Designing an antibody Fv against enhancer of rudimentary homolog

A largely helical surface that mixes aromatic and charged side chains poses a chemical problem: a binder must cover the nonpolar patches while compensating the nearby polar groups for any water they lose. The surface here belongs to enhancer of rudimentary homolog from Oppiidae. All structures and binding effects are computational predictions, with no experimental measurement behind them.

Target sequence: MAQTAHTVLLVQASGLDTRQYSDYDSLNDALQGICHMYEQHLKKMFPKDTEIQYDLSQLFEYIDALTDLSLLVFKRATHSYAPQTKEWIKEKLYMLLRTDTNKSDG

Starting Fv: VH: DVQLQESGPSLVKPSQTLSLTCSVTGDSKRYFIWSWIRKFPGNRLEYMGYVELSGSTNYNPSLKSRISITRDTSKNQYYLDLNSVTTEDTATYYCANGSGSYWGQGTLVTVSA VL: DIVLTQSPATLSVTPGNSVSLSCRASQSVSFRLHWYQQKSHESPRLLIKYADILESGIPSRFRGRGRGTRFRLSINSVETEDFGMYFCQQSYSDPYTFGGGTKLEIK

The two are predicted to dock like this:
Amino acid sequence: MAQTAHTVLLVQASGLDTRQYSDYDSLNDALQGICHMYEQHLKKMFPKDTEIQYDLSQLFEYIDALTDLSLLVFKRATHSYAPQTKEWIKEKLYMLLRTDTNKSDG
Amino acid sequence: DVQLQESGPSLVKPSQTLSLTCSVTGDSKRYFIWSWIRKFPGNRLEYMGYVELSGSTNYNPSLKSRISITRDTSKNQYYLDLNSVTTEDTATYYCANGSGSYWGQGTLVTVSA
Amino acid sequence: DIVLTQSPATLSVTPGNSVSLSCRASQSVSFRLHWYQQKSHESPRLLIKYADILESGIPSRFRGRGRGTRFRLSINSVETEDFGMYFCQQSYSDPYTFGGGTKLEIK
């Protein structure tokens, strides 16, 4: 049975004034939110590109360059949020995106 | 795409500092980590260290007291300095981006009196 | 340091046959294990990243699998251009380390 878990994304790109948070209805939505954050960074850095393309290693380097990146994942059993690290997040992104590598003929 | 090319001396005397430059062209701003790797005679590879876009460095502990990796973002260049070399530092030196998708052609450095 | 042990040291194969190369880590590297090919007088070429993700431009006859401490690189229907050295490399723990390599040669 698929389980949705409310998830809070915490990001600090550099100094303390760059701390931001977002919330999502599920872990997968939060993971997609991280991808979208990186895609927005790419749009800002390369505004003339008509398509955004990247591979997993580029996403991971971006994540590693952030001062902090964490998820707080709701746990129904304890009615609390479990904190998850950059390495945990990268593992989940690896699992998510490897299943997406089978794009249709294009 | 990114292209990398190493430059520097091919012969260095023992006790001197080995200094190499990695010149990067192309779309380099997509990549945050730049690395130095060397290959010894006998096909053994050693990851020497890397520098991040922020300037933060990570060095192989076997080289920590002798190695420095620096960058000049205005020239899009990355530098390796290896102090107090011995003949055991004879190797082909490569620069690469952090993921290893792009490598320079390599430069053989011989340490000999 | 995490030691990566590659086996066999040398693998002889007739073109058209398939092979599998092994890399064993002295402790878990999770999924952060990568495969390189290096031919004589060339730079290393990334084949597989993160255990099982094919690098762009690499033929689909190359396939990686594994997680933790045990990893394999498969080459289906070896072509003459595939002969050379193969190295695994981990990026899980500093310092990053390479395996000792497997030489793939014509039988």
């Amino acid at each position: 049975m698929a389980q949705t878990a409310h998830t809070v994304l915490l990001v600090q790109a550099s100094g303390l004034d760059t701390r931001q948070y977002s919330d999502y209805d599920s872990l997968n939505d939060a993971l997609q939110g991280i991808c979208h954050m990186y895609e927005q960074h790419l749009k800002k850095m390369f505004p003339k590109d008509t398509e955004i393309q990247y591979d997993l290693s580029q996403l991971f380097e971006y994540i590693d360059a952030l001062t902090d990146l964490s998820l707080l994942v709701f746990k129904r059993a304890t009615h609390s949020y479990a904190p998850q690290t950059k390495e945990w997040i990268k593992e989940k992104l690896y699992m998510l995106l490897r299943t997406d590598t089978n794009k249709s003929d294009g | 795409d990114v292209q990398l090319q190493e430059s520097g001396p091919s012969l260095v005397k023992p006790s001197q500092t080995l200094s190499l430059t990695c010149s990067v062209t192309g779309d380099s701003k997509r990549y945050f980590i730049w690395s130095w790797i060397r290959k010894f005679p006998g096909n053994r590879l050693e990851y020497m260290g890397y520098v991040e876009l922020s300037g933060s460095t990570n060095y192989n502990p076997s080289l920590k007291s002798r190695i420095s990796i620096t960058r000049d973002t205005s020239k899009n260049q990355y530098y390796l300095d290896l102090n107090s070399v011995t003949t055991e530092d004879t190797a082909t030196y490569y620069c690469a981006n952090g993921s290893g998708s792009y490598w320079g052609q390599g430069t053989l450095v011989t340490v000999s009196a | 340091d995490i030691v990566l042990t590659q086996s066999p040291a040398t693998l002889s194969v007739t073109p058209g046959n398939s092979v599998s190369l092994s890399c064993r880590a002295s402790q878990s590297v999770s999924f952060r294990l990568h495969w390189y090919q290096q031919k004589s007088h060339e730079s290393p070429r990334l084949l597989i990243k993160y255990a099982d993700i094919l690098e762009s431009g690499i033929p689909s006859r190359f396939r990686g699998r594994g997680r933790g401490t045990r990893f394999r690189l498969s080459i289906n229907s070896v072509e003459t251009e595939d002969f050379g050295m193969y190295f695994c490399q981990q990026s899980y723990s500093d310092p990053y380390t390479f395996g000792g390599g497997t030489k793939l040669e014509i039988k």

Numbering is sequential along each chain. Binder residues are marked VH or VL, and unmarked residues belong to the target. Each candidate is built on and compared with the reference, the best design so far.

1. Arginine in place of VH Lys29 is predicted to leave affinity about the same. The lysine in this CDR-H1 position lies against Phe46, and arginine keeps that contact while also reaching Met45. The extra reach brings no evident benefit, so the starting design remains the reference.

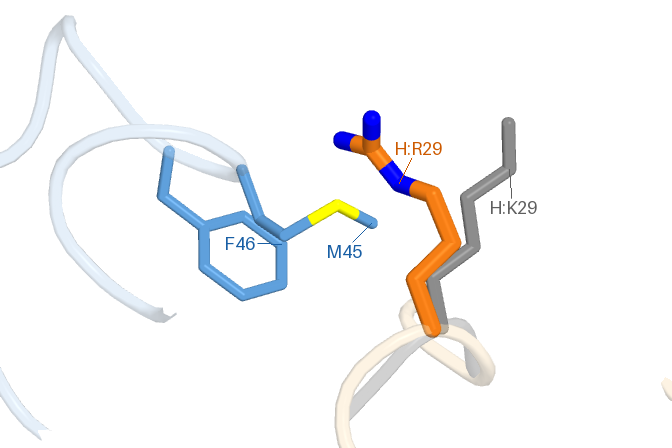
Arginine in place of VH Lys29 beside Met45 and Phe46, with the old side chain gray, the new one orange and target residues blue. Each close-up shows one of several predicted models, with close polar atoms joined by dashes; some don't hold up in repeat predictions, and the text doesn't count them.

2. Histidine in place of VL Ser30, in CDR-L1, is expected to weaken binding. Both residues only graze Glu91, so the contacts do not explain the loss. The serine stays.

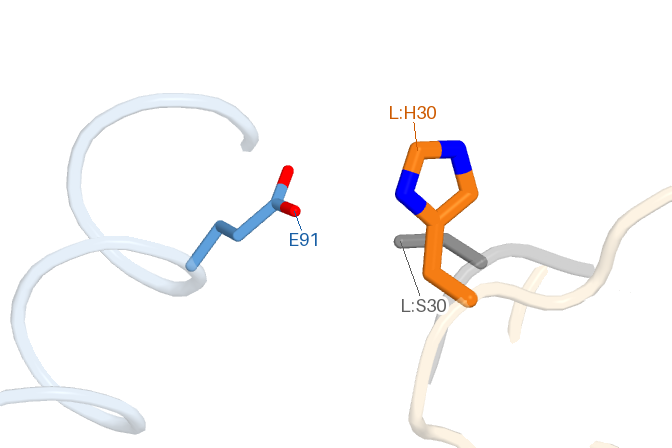
Histidine in place of VL Ser30, with Glu91.

3. When methionine is modeled in place of VH Tyr31, the complex is greatly destabilized. The tyrosine packs against Gln58, whereas the candidate cannot be placed reliably on the target. A flexible chain may be a poor replacement for a rigid, polar-tipped ring.

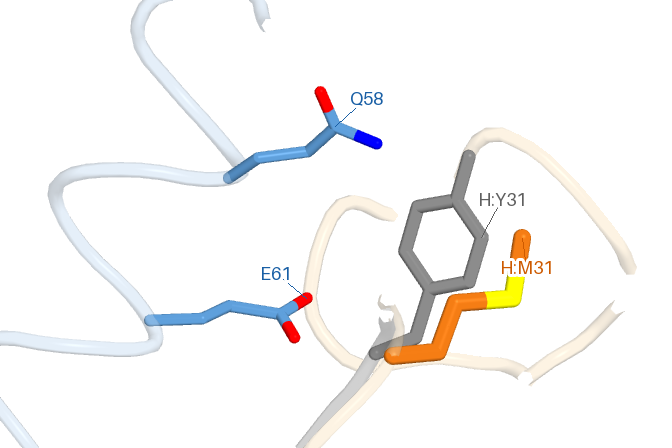
Methionine in place of VH Tyr31, with Gln58 and Glu61.

4. With phenylalanine in place of VH Tyr31 and proline in place of VH Ile33, predicted affinity falls steeply. The original residues rest on Gln58 and Glu61 respectively, and no dependable binding position emerges without them. Phenylalanine lacks the hydroxyl and proline constrains the backbone, but their effects cannot be separated.

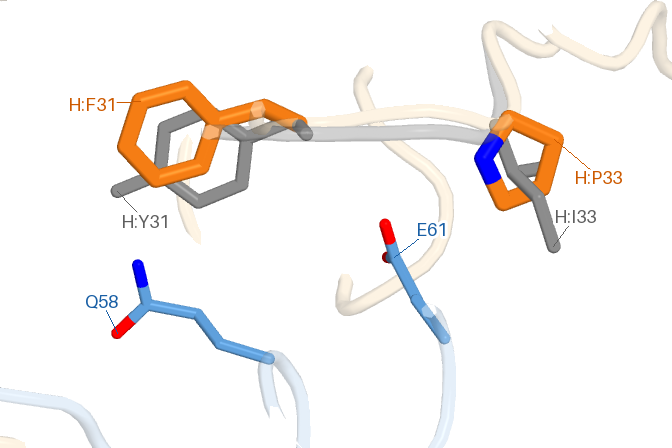
Phenylalanine in place of VH Tyr31 and proline in place of VH Ile33, overlaid on the reference pose with Gln58 and Glu61.

5. Isoleucine in place of VL Phe31 severely compromises predicted affinity. The phenylalanine lies against Phe60, Lys90, Glu91 and Tyr94, while the candidate's placement is uncertain. Since isoleucine is also hydrophobic, the ring's broad, flat shape probably matters.

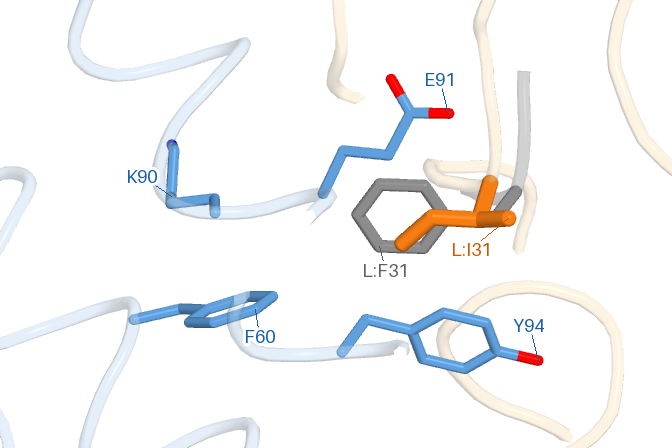
Isoleucine in place of VL Phe31, with Phe60, Lys90, Glu91 and Tyr94.

6. Leucine in place of VH Tyr31, together with tyrosine in place of VH Phe32, is expected to weaken binding. Leucine gives up Gln58 and only brushes Glu61, while the new tyrosine adds packing and a hydrogen bond with His41. VH Lys29 reaches Met45, and VH Arg30 trades its salt bridge to Asp49 for contacts with Leu42 and the Gln53 backbone. Neither substitution is kept from this candidate.

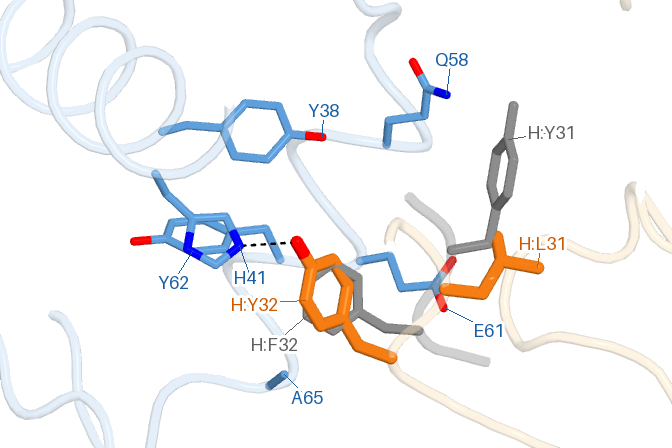
Leucine in place of VH Tyr31 and tyrosine in place of VH Phe32, with Tyr38, His41, Gln58, Glu61, Tyr62 and Ala65.

7. When tyrosine alone is modeled in place of VH Phe32, the complex is stabilized. The ring still packs on Glu61, Tyr62 and Ala65, and the backbone still hydrogen-bonds to Glu61. A new hydrogen bond to His41 is the likely gain, which points to leucine as the liability in candidate 6. This design becomes the reference.

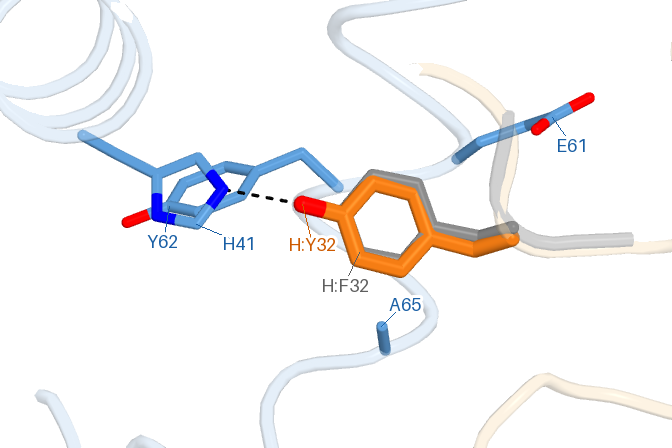
Tyrosine in place of VH Phe32, with His41, Glu61, Tyr62 and Ala65.

8. With methionine in place of VL Asp52, in CDR-L2, predicted affinity falls. Aspartate forms a salt bridge with Arg98 and a hydrogen bond with Tyr94, whereas methionine merely rests on Arg98. VL Tyr50 also loses Leu56 while gaining a backbone hydrogen bond with Tyr94. Nonpolar contact seems an inadequate exchange for the charge pair, and the aspartate stays.

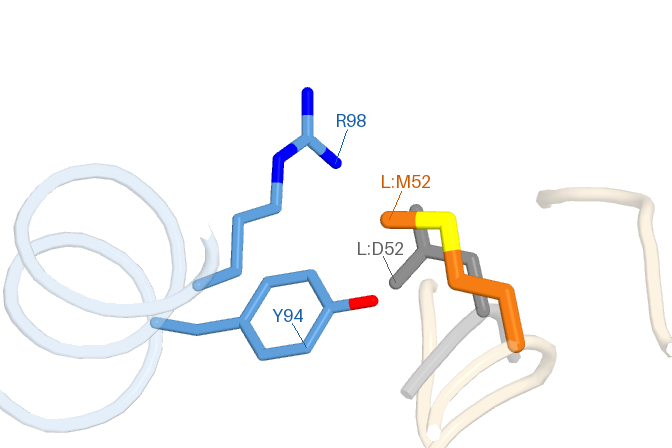
Methionine in place of VL Asp52, with Tyr94 and Arg98.

9. Leucine in place of VL Arg32, combined with lysine in place of VL Tyr92, boosts predicted affinity. The arginine pairs with Glu87 but sits near the like charge of Lys90; leucine makes no lasting contact. In CDR-L3, where tyrosine scarcely reaches Glu87, lysine packs against it and takes over the salt bridge. Packing grows around His41, Glu61 and Tyr94, although VL Ser30 loses a hydrogen bond to Glu91. Keeping the charge pair while relieving repulsion is a plausible explanation, but neither substitution is tested alone. Both enter the reference.

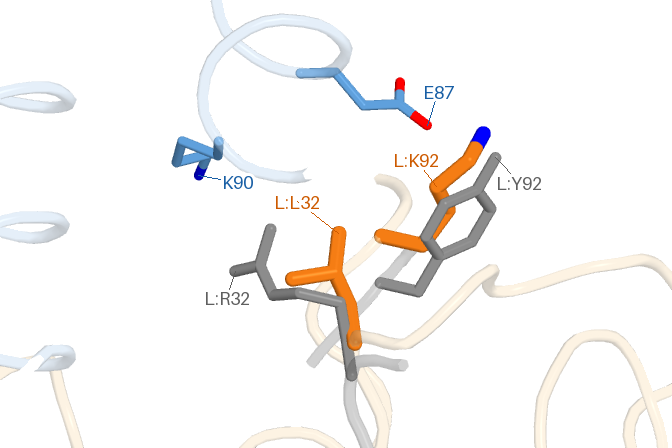
Leucine in place of VL Arg32 and lysine in place of VL Tyr92, with Glu87 and Lys90.

10. Histidine in place of VL Tyr50 is expected to weaken binding. Tyrosine spans Leu56, Ser57, Phe60 and Tyr94. The smaller, more polar ring misses Leu56, and VL Asp52 stops packing on Tyr94, suggesting that this patch is less well covered.

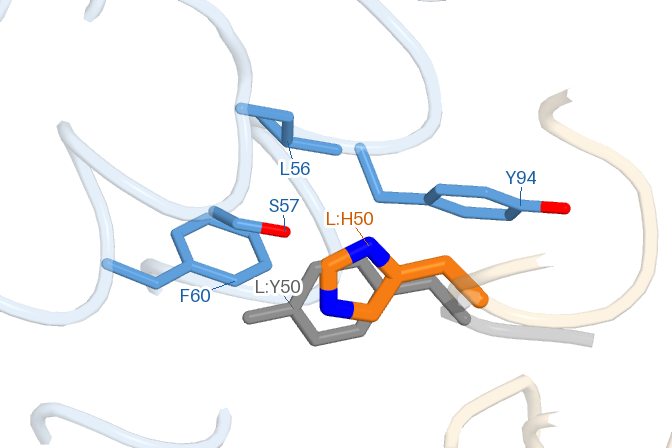
Histidine in place of VL Tyr50, with Leu56, Ser57, Phe60 and Tyr94.

11. When lysine is modeled in place of VL Tyr50, the complex is strongly destabilized. No trustworthy arrangement remains to inspect, but a flexible, charged chain is presumably ill suited to the mostly nonpolar surface that the tyrosine covers.

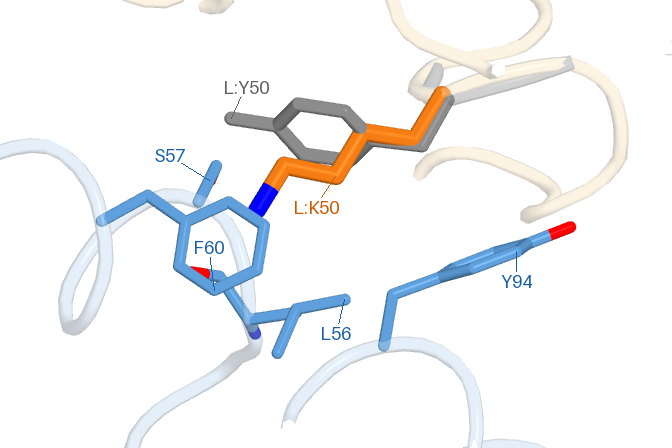
Lysine in place of VL Tyr50, overlaid on the reference pose with Leu56, Ser57, Phe60 and Tyr94.

12. With valine in place of VL Tyr50, predicted affinity falls sharply. Valine touches Phe60 and Tyr94 but loses Leu56 and Ser57. Its larger penalty relative to histidine suggests that ring shape and reach count for more than hydrophobicity alone.

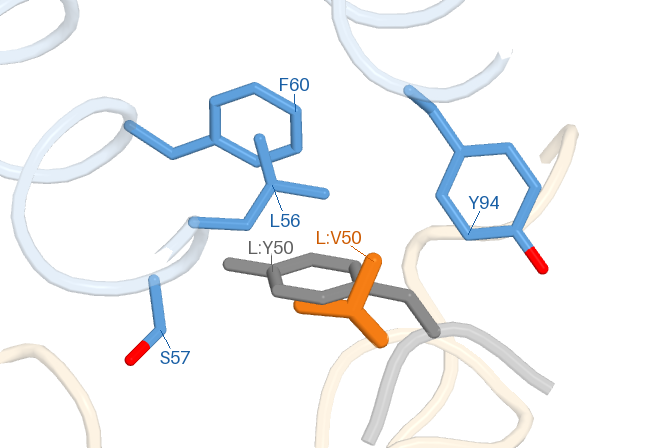
Valine in place of VL Tyr50, with Leu56, Ser57, Phe60 and Tyr94.

13. Lysine in place of VL Phe31 greatly compromises predicted affinity, and the candidate has no well-defined position on the target. Lysine might pair with Glu91, but it also brings positive charge near Lys90. Like isoleucine, it removes the ring from Phe60 and Tyr94, the likely shared cause.

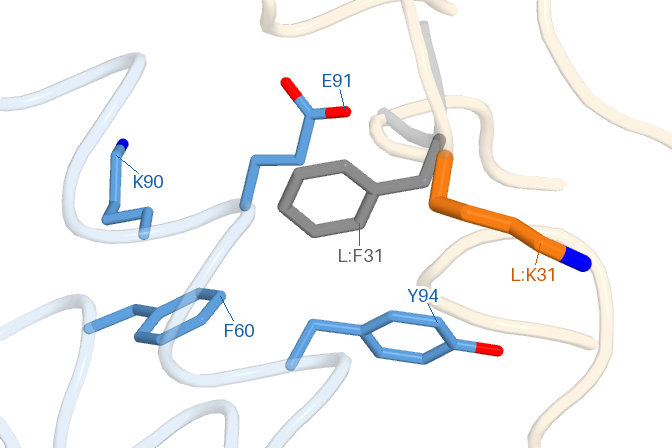
Lysine in place of VL Phe31, with Phe60, Lys90, Glu91 and Tyr94.

14. Glycine in place of VH Ser99, with asparagine in place of VL Asp52, is expected to weaken binding greatly. The serine makes a backbone hydrogen bond with Glu61, and the aspartate engages Tyr94 and Arg98. Glycine may loosen CDR-H3, and asparagine cannot form a salt bridge, but the candidate's placement is too doubtful to confirm either explanation.

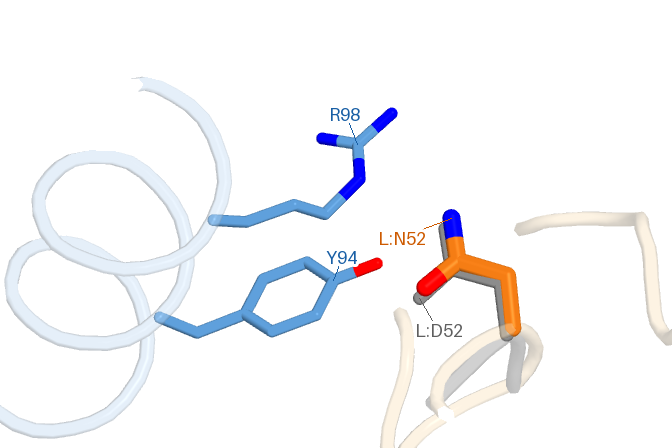
Asparagine in place of VL Asp52, overlaid on the reference pose with Tyr94 and Arg98.

15. When isoleucine is modeled in place of VH Arg30 and leucine in place of VL Tyr50, the complex is severely destabilized and has no convincing geometry. The pair removes an arginine that meets Phe46 and Asp49, and the ring over Phe60 and Tyr94. The other VL Tyr50 substitutions make leucine suspect, but the individual costs are unknown.

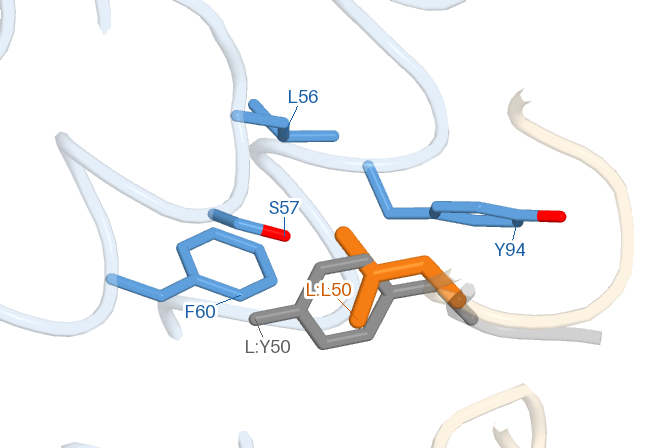
Leucine in place of VL Tyr50, with Leu56, Ser57, Phe60 and Tyr94.

16. With tyrosine in place of VH Gly98, in CDR-H3, predicted affinity rises. Glycine hardly meets Glu61, whereas tyrosine packs on Glu61 and Asp64 and hydrogen-bonds to the latter. VH Ile33 also reaches Asp64, and VL Tyr50 gains a backbone hydrogen bond with Tyr94. These gains apparently outweigh the loss of the VH Ser99 hydrogen bond to Glu61 and of packing by VH Lys29 on Met45 and VH Tyr31 on Gln58. This candidate becomes the reference.

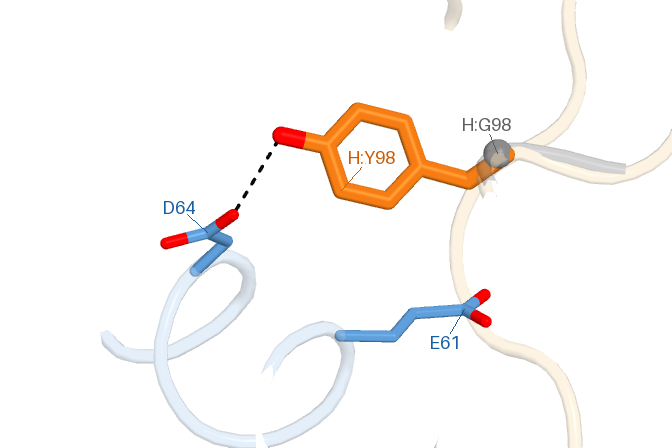
Tyrosine in place of VH Gly98, with Glu61 and Asp64.

17. Glutamine in place of VH Lys29 largely spares predicted affinity. It packs on Phe46 as lysine does, although VH Tyr31 loses a hydrogen bond to Gln58. Positive charge appears dispensable here, but without a gain the lysine is retained.

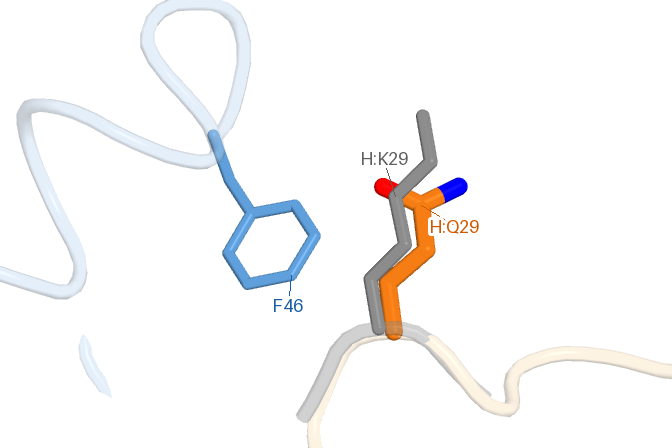
Glutamine in place of VH Lys29, with Phe46.

The best design is candidate 16, carrying VH Tyr32, VH Tyr98, VL Leu32 and VL Lys92. It is predicted to bind far better than the starting Fv, and its interface is modeled with confidence.

Final Fv: VH: DVQLQESGPSLVKPSQTLSLTCSVTGDSKRYYIWSWIRKFPGNRLEYMGYVELSGSTNYNPSLKSRISITRDTSKNQYYLDLNSVTTEDTATYYCANYSGSYWGQGTLVTVSA VL: DIVLTQSPATLSVTPGNSVSLSCRASQSVSFLLHWYQQKSHESPRLLIKYADILESGIPSRFRGRGRGTRFRLSINSVETEDFGMYFCQQSKSDPYTFGGGTKLEIK

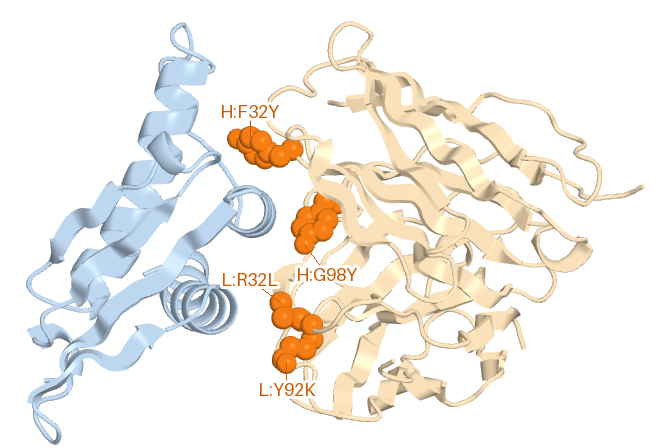
The final complex, with the target pale blue, the binder pale orange and side chains that differ from the start as orange spheres.

For this target, the predictions favor aromatic rings bordered by matched charges. VL Phe31 and VL Tyr50 cover the patch around Phe60 and Tyr94, and every smaller, aliphatic or charged replacement tried fares worse. Tyrosines at VH positions 31, 32 and 98 combine packing around Glu61 with hydrogen bonds to Gln58, His41 and Asp64 respectively.

Around these rings, the models favor an acid at VL position 52 for Arg98, and lysine at VL position 92 for Glu87 together with leucine at VL position 32. Salt bridges from VH Arg30 to Asp49, VL Lys49 to Asp55 and VL Arg67 to Glu91 persist, though none is tested in isolation. VH position 29 tolerates lysine, arginine or glutamine against Phe46. The changes to avoid are stripping out the interface rings, neutralizing VL Asp52, placing histidine at VL position 30 and, more tentatively, putting positive charge beside Lys90.